The target was a DUF2335 domain-containing protein from Bacteroidia, and the sequence used may represent a single domain of it. Its binding site was largely helical, with a hydrophobic stretch of phenylalanine, methionine and aliphatic residues beside a more polar patch.

Target sequence: MQTSWLNSINQNIDNQIETYISVKDYRFYQIEKLKRIAALLDREEKSHCLNCKHGKIELEKIVNELDRLINKSGVNRSEYEKRVEKLIKHLKNDHNIYQAHHFTYTYSGIYTLVGIAFGLTLSYGIFYSFNPHLFFMCAGIGMVIGNILGARKDSFQKRSGKQI

The starting design was a helical minibinder of 80 residues: SDDNWMDFRNIIGLMYFALGLEDEKLAKKLVKEAADLVKKDEELKQEVEDELAELEAKGKLNPLQEFFKEFYKDVLKEVN

Structure prediction before any mutation:
Amino acid sequence: MQTSWLNSINQNIDNQIETYISVKDYRFYQIEKLKRIAALLDREEKSHCLNCKHGKIELEKIVNELDRLINKSGVNRSEYEKRVEKLIKHLKNDHNIYQAHHFTYTYSGIYTLVGIAFGLTLSYGIFYSFNPHLFFMCAGIGMVIGNILGARKDSFQKRSGKQI
Amino acid sequence: SDDNWMDFRNIIGLMYFALGLEDEKLAKKLVKEAADLVKKDEELKQEVEDELAELEAKGKLNPLQEFFKEFYKDVLKEVN
Repeated sequence: MQTSWLNSINQNIDNQIETYISVKDYRFYQIEKLKRIAALLDREEKSHCLNCKHGKIELEKIVNELDRLINKSGVNRSEYEKRVEKLIKHLKNDHNIYQAHHFTYTYSGIYTLVGIAFGLTLSYGIFYSFNPHLFFMCAGIGMVIGNILGARKDSFQKRSGKQI
Repeated sequence: SDDNWMDFRNIIGLMYFALGLEDEKLAKKLVKEAADLVKKDEELKQEVEDELAELEAKGKLNPLQEFFKEFYKDVLKEVN
């Protein structure tokens, strides 16, 4: 059941976007995520999460300050990003809810490092020296494997309703 | 689309593989394949342009960031 809070915050977000936010900034700051975060916080509060209640209050403040955070914070836009990241971190740590492509990025990083380690092992085990060909080839294979496995995990999270 | 975005990321991994082989023909083919994805997916094109703009706005880049910057530039040059 959608609460009046969720309806109110979604309407406020729409008003802020229409009034203050350019198309470029809407995309760059990923403003559309605020509605998804609102819905997830509202859903997970029903599971007795006190931090969801605090998150809803913080989200209200962010939305009310959107013009200042996006248009009037100078060249340093880190305040908006830091405050939204805290909400995202809460969803991740307390509810296993991850951003789109989270596992693609993390698995590609992990498997690239595994590929590099394997390439270095072959390099020194066979050639007794650093071999840049093995380094780059194994790193590249690792990245591709990690991308594929991460994308599968991200798809599972999306189907499970656990993706921002 | 997510499929095009995934294919684009796999091309980056294959670029590293091509660098290890010292296969410039493969590297040029991969840039063209990445450009083909960008041409047909406006969302992907915008993401590449945003990433390149962010890298160009930074004052100092590490070698990996320089690789991504040059790769994105080559892909967009091929698109245009």

All structures and effects described here were predicted by computation, and none was checked by experiment. Each candidate was built from, and compared with, the best design up to that point, termed the reference.

## Candidate 1: position 47

Glu47→Tyr, in the binder's third helix, improved predicted binding and was carried forward. The glutamate had only grazed target Arg27, and the tyrosine found no stable partner, so its own contacts did not explain the gain. Elsewhere, binder Asp2 and Leu64 engaged target His101 and Phe136, respectively, while binder Trp5 and Met6 lost contacts.

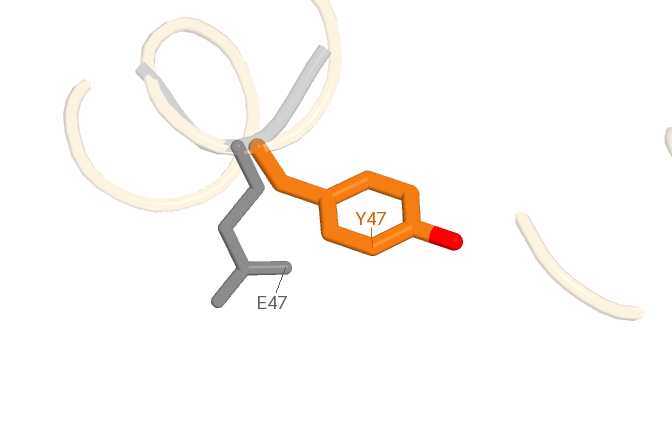
Glu47→Tyr, with the old binder overlaid on the new pose, the old side chain gray and the new one orange; target residues, blue in other close-ups, are too distant to appear. Only one of the repeated predictions is pictured each time, with dashes for its possible hydrogen bonds; the description keeps to bonds found in a majority of the models.

## Candidate 2: positions 9 and 22

Arg9→Met with Glu22→Tyr underperformed in silico. In the first helix, Arg9 had rested against target Tyr105 and hydrogen-bonded to Ser108 and Asn147, whereas methionine reached only Asn147. Loop residue 22 touched target His133 in both forms. Loss of the arginine's polar head was thus the likelier cause, although the mutations were not separated.

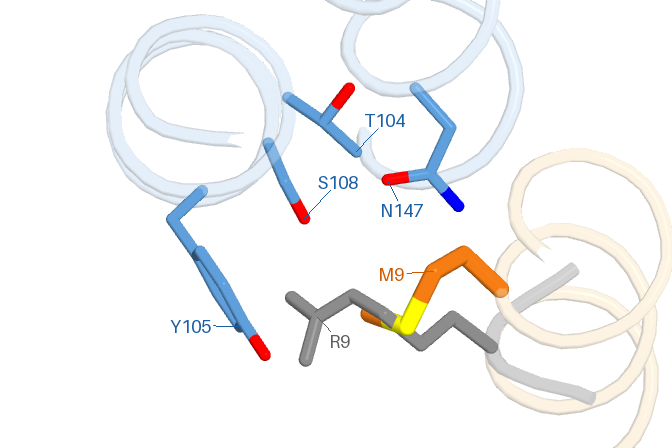
Arg9→Met beside target Thr104, Tyr105, Ser108 and Asn147.

## Candidate 3: position 19

The predicted effect of Leu19→Ala was strongly negative. This first-helix leucine had lain against target Phe136, which alanine did not reach, and binder Leu64 lost the same partner. Hydrophobic cover of that ring therefore appeared important.

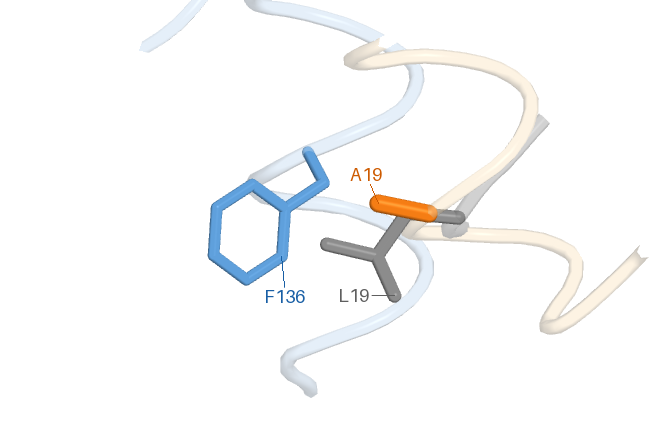
Leu19→Ala beside target Phe136.

## Candidate 4: positions 16 and 20

Tyr16→Val with Gly20→Ala, both in the first helix, was far inferior by the score. Tyr16 had contacted target Phe136 and Met143, and the Gly20 backbone had hydrogen-bonded to target His133. The variant could not be placed reliably on the target. Lost aromatic packing, crowding near His133, or both may have been responsible.

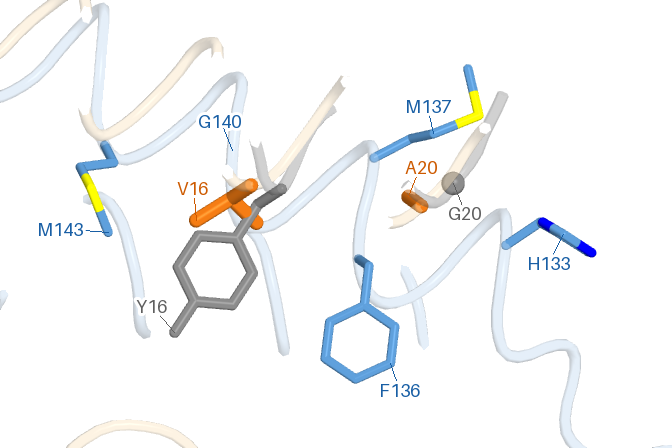
Tyr16→Val and Gly20→Ala with target His133, Phe136, Met137, Gly140 and Met143.

## Candidate 5: positions 9 and 13

Combining Arg9→Val with Gly13→Leu greatly reduced predicted binding and left the binding geometry uncertain. Valine could not reproduce the arginine's side-chain hydrogen bonding at target Ser108 and Asn147. Gly13, in the first helix, had lightly brushed target Gly140, Met143 and Val144, so a leucine there may also have wedged the helices apart.

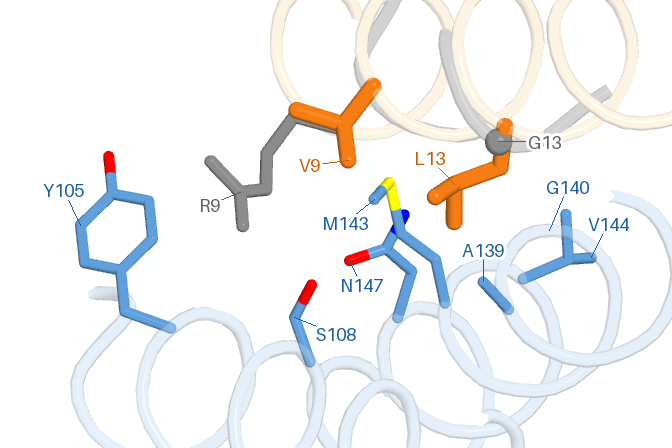
Arg9→Val and Gly13→Leu overlaid on the earlier pose, near target Tyr105, Ser108, Gly140, Met143, Val144 and Asn147.

## Candidate 6: positions 17 and 20

Phe17→Ile with Gly20→Tyr underperformed by a wide margin in silico, yielding no dependable model of the complex. In the reference, Phe17 projected from the first helix onto target Met137 and Ile141, and Gly20 approached His133 through its backbone. Isoleucine may have covered the hydrophobic surface poorly, or tyrosine may have lacked room.

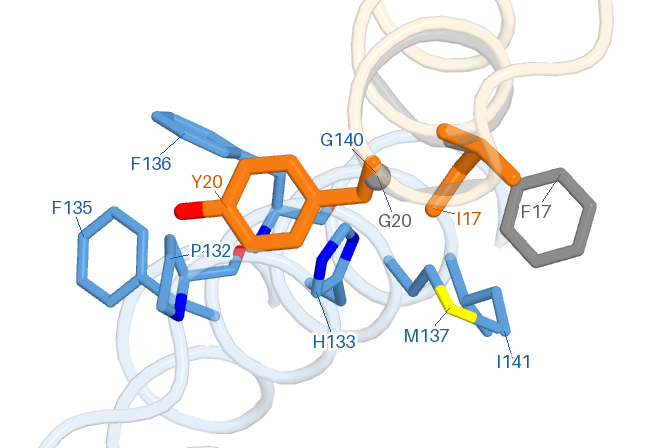
Phe17→Ile and Gly20→Tyr overlaid on the earlier pose, near target His133, Phe136, Met137 and Ile141.

## Candidate 7: positions 5 and 6

Trp5→Phe with Met6→Asn, early in the first helix, was superior by the score and became the reference. Trp5 had held no persistent contact, whereas phenylalanine settled against target His101 and Tyr105. Residue 6 kept its contact with target Ala151. Binder Asp2 exchanged His101 for a salt bridge with target Lys158, and binder Arg9 gave up a hydrogen bond to target Asn147. A better fit of the smaller ring was plausible, but its contribution was not isolated.

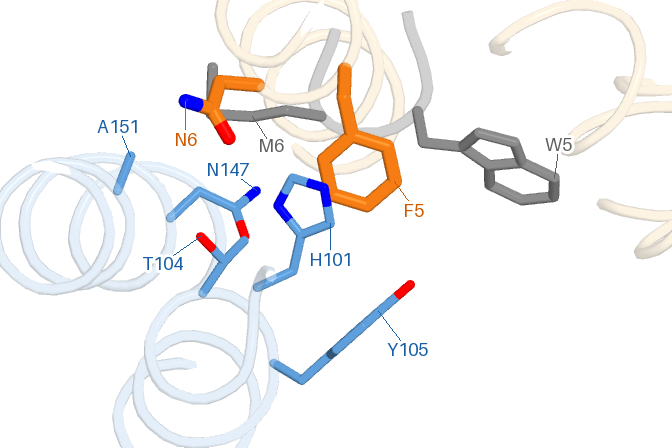
Trp5→Phe and Met6→Asn with target His101, Thr104, Tyr105, Asn147 and Ala151.

## Candidate 8: positions 67 and 68

Phe67→Ile and Phe68→Asn, in the fourth helix, together had a positive predicted effect, and both were retained. Neither phenylalanine had engaged the target consistently, nor did Asn68. Ile67, however, met target Phe136, as binder Leu64 now did, and binder Tyr16 gained contact with target Ala139. The pair may have allowed closer packing around Phe136, consistent with the result at position 19.

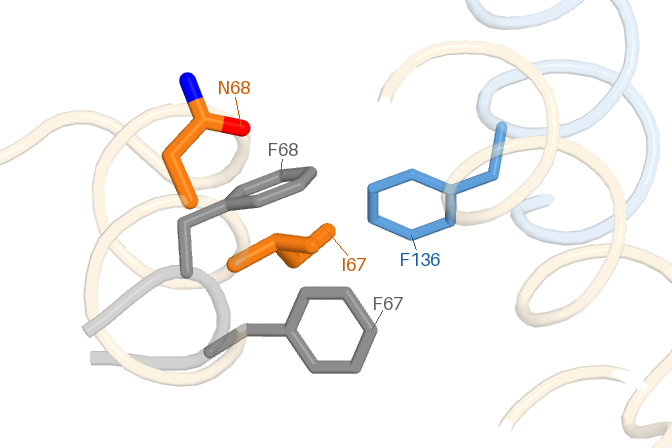
Phe67→Ile and Phe68→Asn with target Phe136.

## Candidate 9: positions 5 and 22

With Phe5→Ala and Glu22→Ile, predicted binding was sharply reduced, and no trustworthy pose emerged. Alanine removed the ring that had lain across target His101, Thr104 and Tyr105, while isoleucine replaced a charged loop residue beside target His133. Either mutation could have contributed.

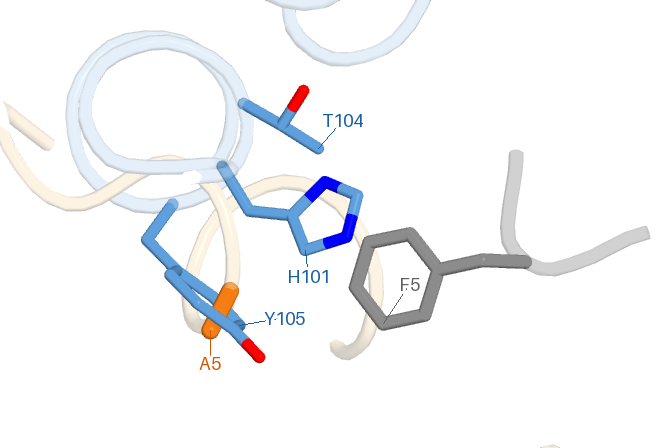
Phe5→Ala overlaid on the earlier pose, beside target His101, Thr104 and Tyr105.

## Candidate 10: position 10

Asn10→His was inferior by the score. The first-helix asparagine had hydrogen-bonded to target Asn147, but histidine only skimmed Val144, Asn147 and Ile148. Although histidine can also form hydrogen bonds, its ring apparently suited this geometry less well than the compact amide.

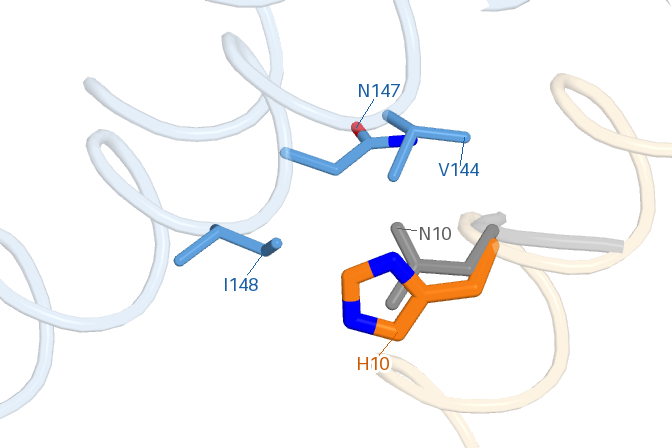
Asn10→His beside target Val144, Asn147 and Ile148.

## Candidate 11: positions 9 and 21

Arg9→Thr with Leu21→Trp had a large negative predicted effect. Threonine touched target Asn147 but lost the arginine's contacts with Tyr105 and Ser108, and the salt bridge from binder Asp2 to target Lys158 disappeared. At the end of the first helix, tryptophan met target Met137 as leucine had. The shorter reach at position 9 probably mattered, though a cost from the bulky tryptophan could not be excluded.

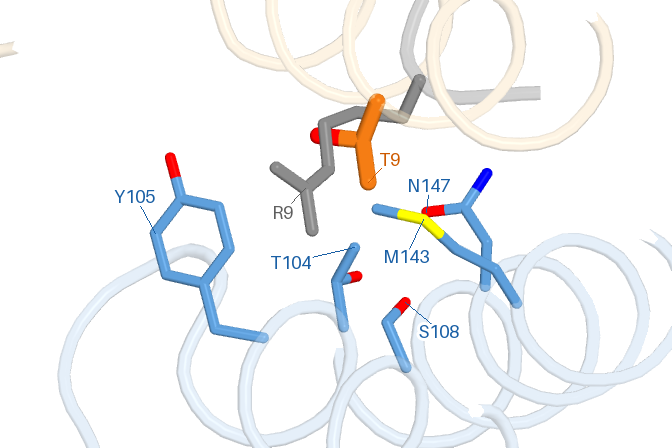
Arg9→Thr with target Thr104, Tyr105, Ser108, Met143 and Asn147.

## Candidate 12: positions 17 and 21

The pairing of Phe17→Asp and Leu21→Met underperformed severely in silico, and its placement on the target was unresolved. Both original residues had covered target Met137, with Phe17 also reaching Ile141. Burying a carboxylate against such a nonpolar surface is costly, which made aspartate the more probable cause.

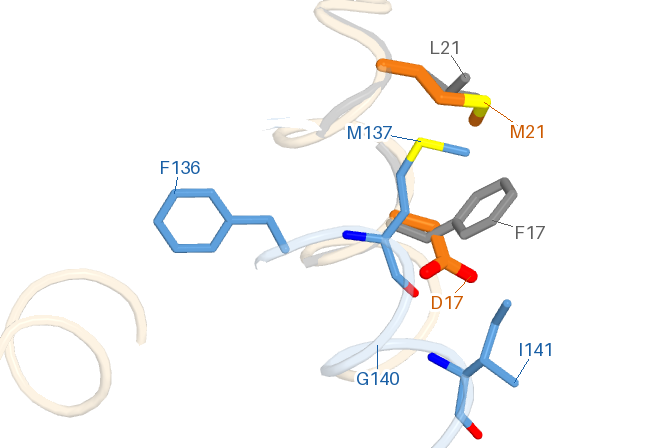
Phe17→Asp and Leu21→Met overlaid on the earlier pose, near target Phe136, Met137, Gly140 and Ile141.

## Candidate 13: positions 5 and 9

Phe5→Lys with Arg9→Leu was markedly inferior by the score. Lysine still contacted target His101 and Tyr105, even hydrogen-bonding to the latter, but no longer met Thr104. Leucine preserved packing against Tyr105 and the backbone hydrogen bond with target Asn147, while the bond to Ser108 was lost. Since much of the contact survived, the result suggested that aromatic character at position 5, the polar head at position 9, or both mattered beyond proximity.

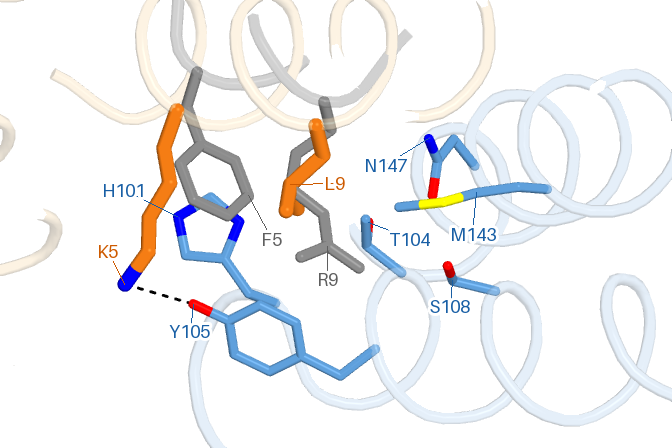
Phe5→Lys and Arg9→Leu with target His101, Thr104, Tyr105, Ser108, Met143 and Asn147.

## Candidate 14: position 5

On its own, Phe5→Ser greatly reduced predicted binding. Serine maintained none of the ring's contacts with target His101, Thr104 and Tyr105. Binder Arg9 also lost its hydrogen bond to target Ser108, and binder Asp2 switched from target Lys158 to His101. The phenylalanine thus seemed both to supply packing and to help position its neighbors.

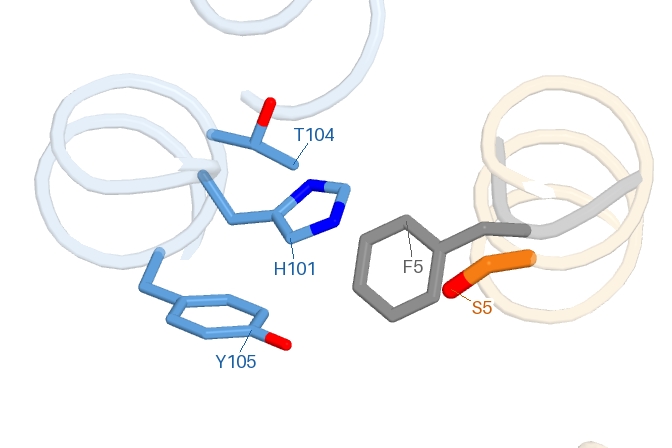
Phe5→Ser beside target His101, Thr104 and Tyr105.

## Candidate 15: positions 13 and 14

For Gly13→Ile with Leu14→Arg, the predicted effect was strongly negative, with no reliable bound arrangement. Gly13 had faced target Gly140, Met143 and Val144, and the adjacent Leu14 had leaned on Val144. As in candidate 5, bulk at position 13 may have prevented close approach, but a charge beside the target valine was also a plausible cause.

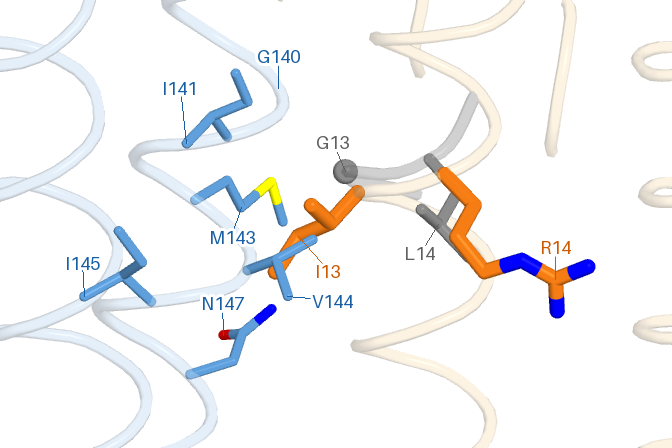
Gly13→Ile and Leu14→Arg overlaid on the earlier pose, near target Gly140, Ile141, Met143 and Val144.

## Candidate 16: positions 6 and 21

Asn6→Ile with Leu21→Met left predicted binding essentially unchanged, and the reference was kept. Isoleucine made firmer contact with target Thr104 and Ala151, methionine retained the contact with target Met137, and binder Arg9 regained a hydrogen bond to target Asn147. The added contacts brought no clear benefit, but both positions appeared to tolerate some substitution.

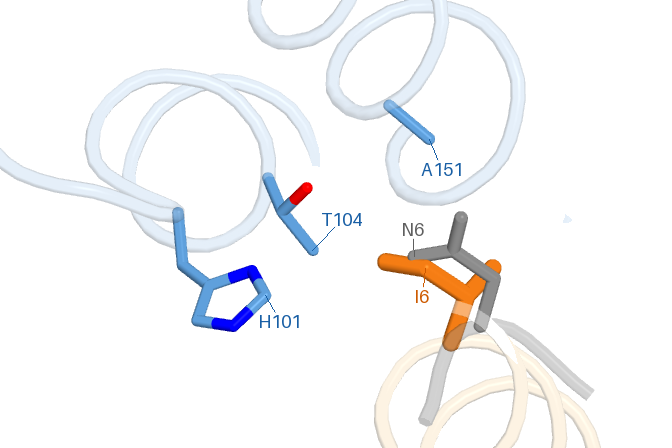
Asn6→Ile beside target His101, Thr104 and Ala151.

## The final design and the preferences of the site

Candidate 8 was the best design overall and far outperformed the start in silico. It carried Trp5→Phe, Met6→Asn, Glu47→Tyr, Phe67→Ile and Phe68→Asn. Its interface was predicted with confidence, and in this complex binder Tyr47 lay against target Tyr105.

Final sequence: SDDNFNDFRNIIGLMYFALGLEDEKLAKKLVKEAADLVKKDEELKQYVEDELAELEAKGKLNPLQEINKEFYKDVLKEVN

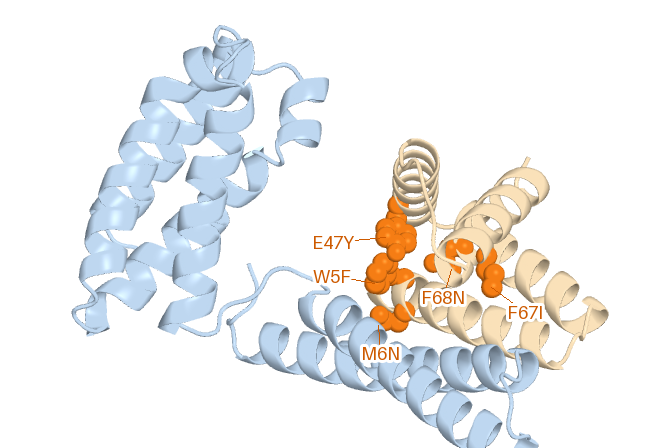
The whole final complex, with the target pale blue, the binder pale orange and the side chains that differ from the start as orange spheres.

The predictions favored an interface carried mainly by the binder's first helix. At the more polar end, they preferred phenylalanine at position 5 against target His101, Thor104 and Tyr105, a long hydrogen-bonding arginine at position 9 reaching Ser108, and asparagine at position 10 paired with Asn147. Along the hydrophobic stretch, they favored leucine at position 19 and aliphatic support from positions 64 and 67 around target Phe136. Leucine at 14, aromatic rings at 16 and 17, and glycine at 13 and 20 also appeared preferable, although the evidence there, as at positions 9 and 67, came from paired mutations, and position 64 was never varied.

Positions 6 and 21 seemed to allow more freedom. The predictions argued against small residues at positions 5 and 19, removal of the arginine at 9, added bulk at the interface glycines, and charged side chains facing target Met137, Ile141 or Val144.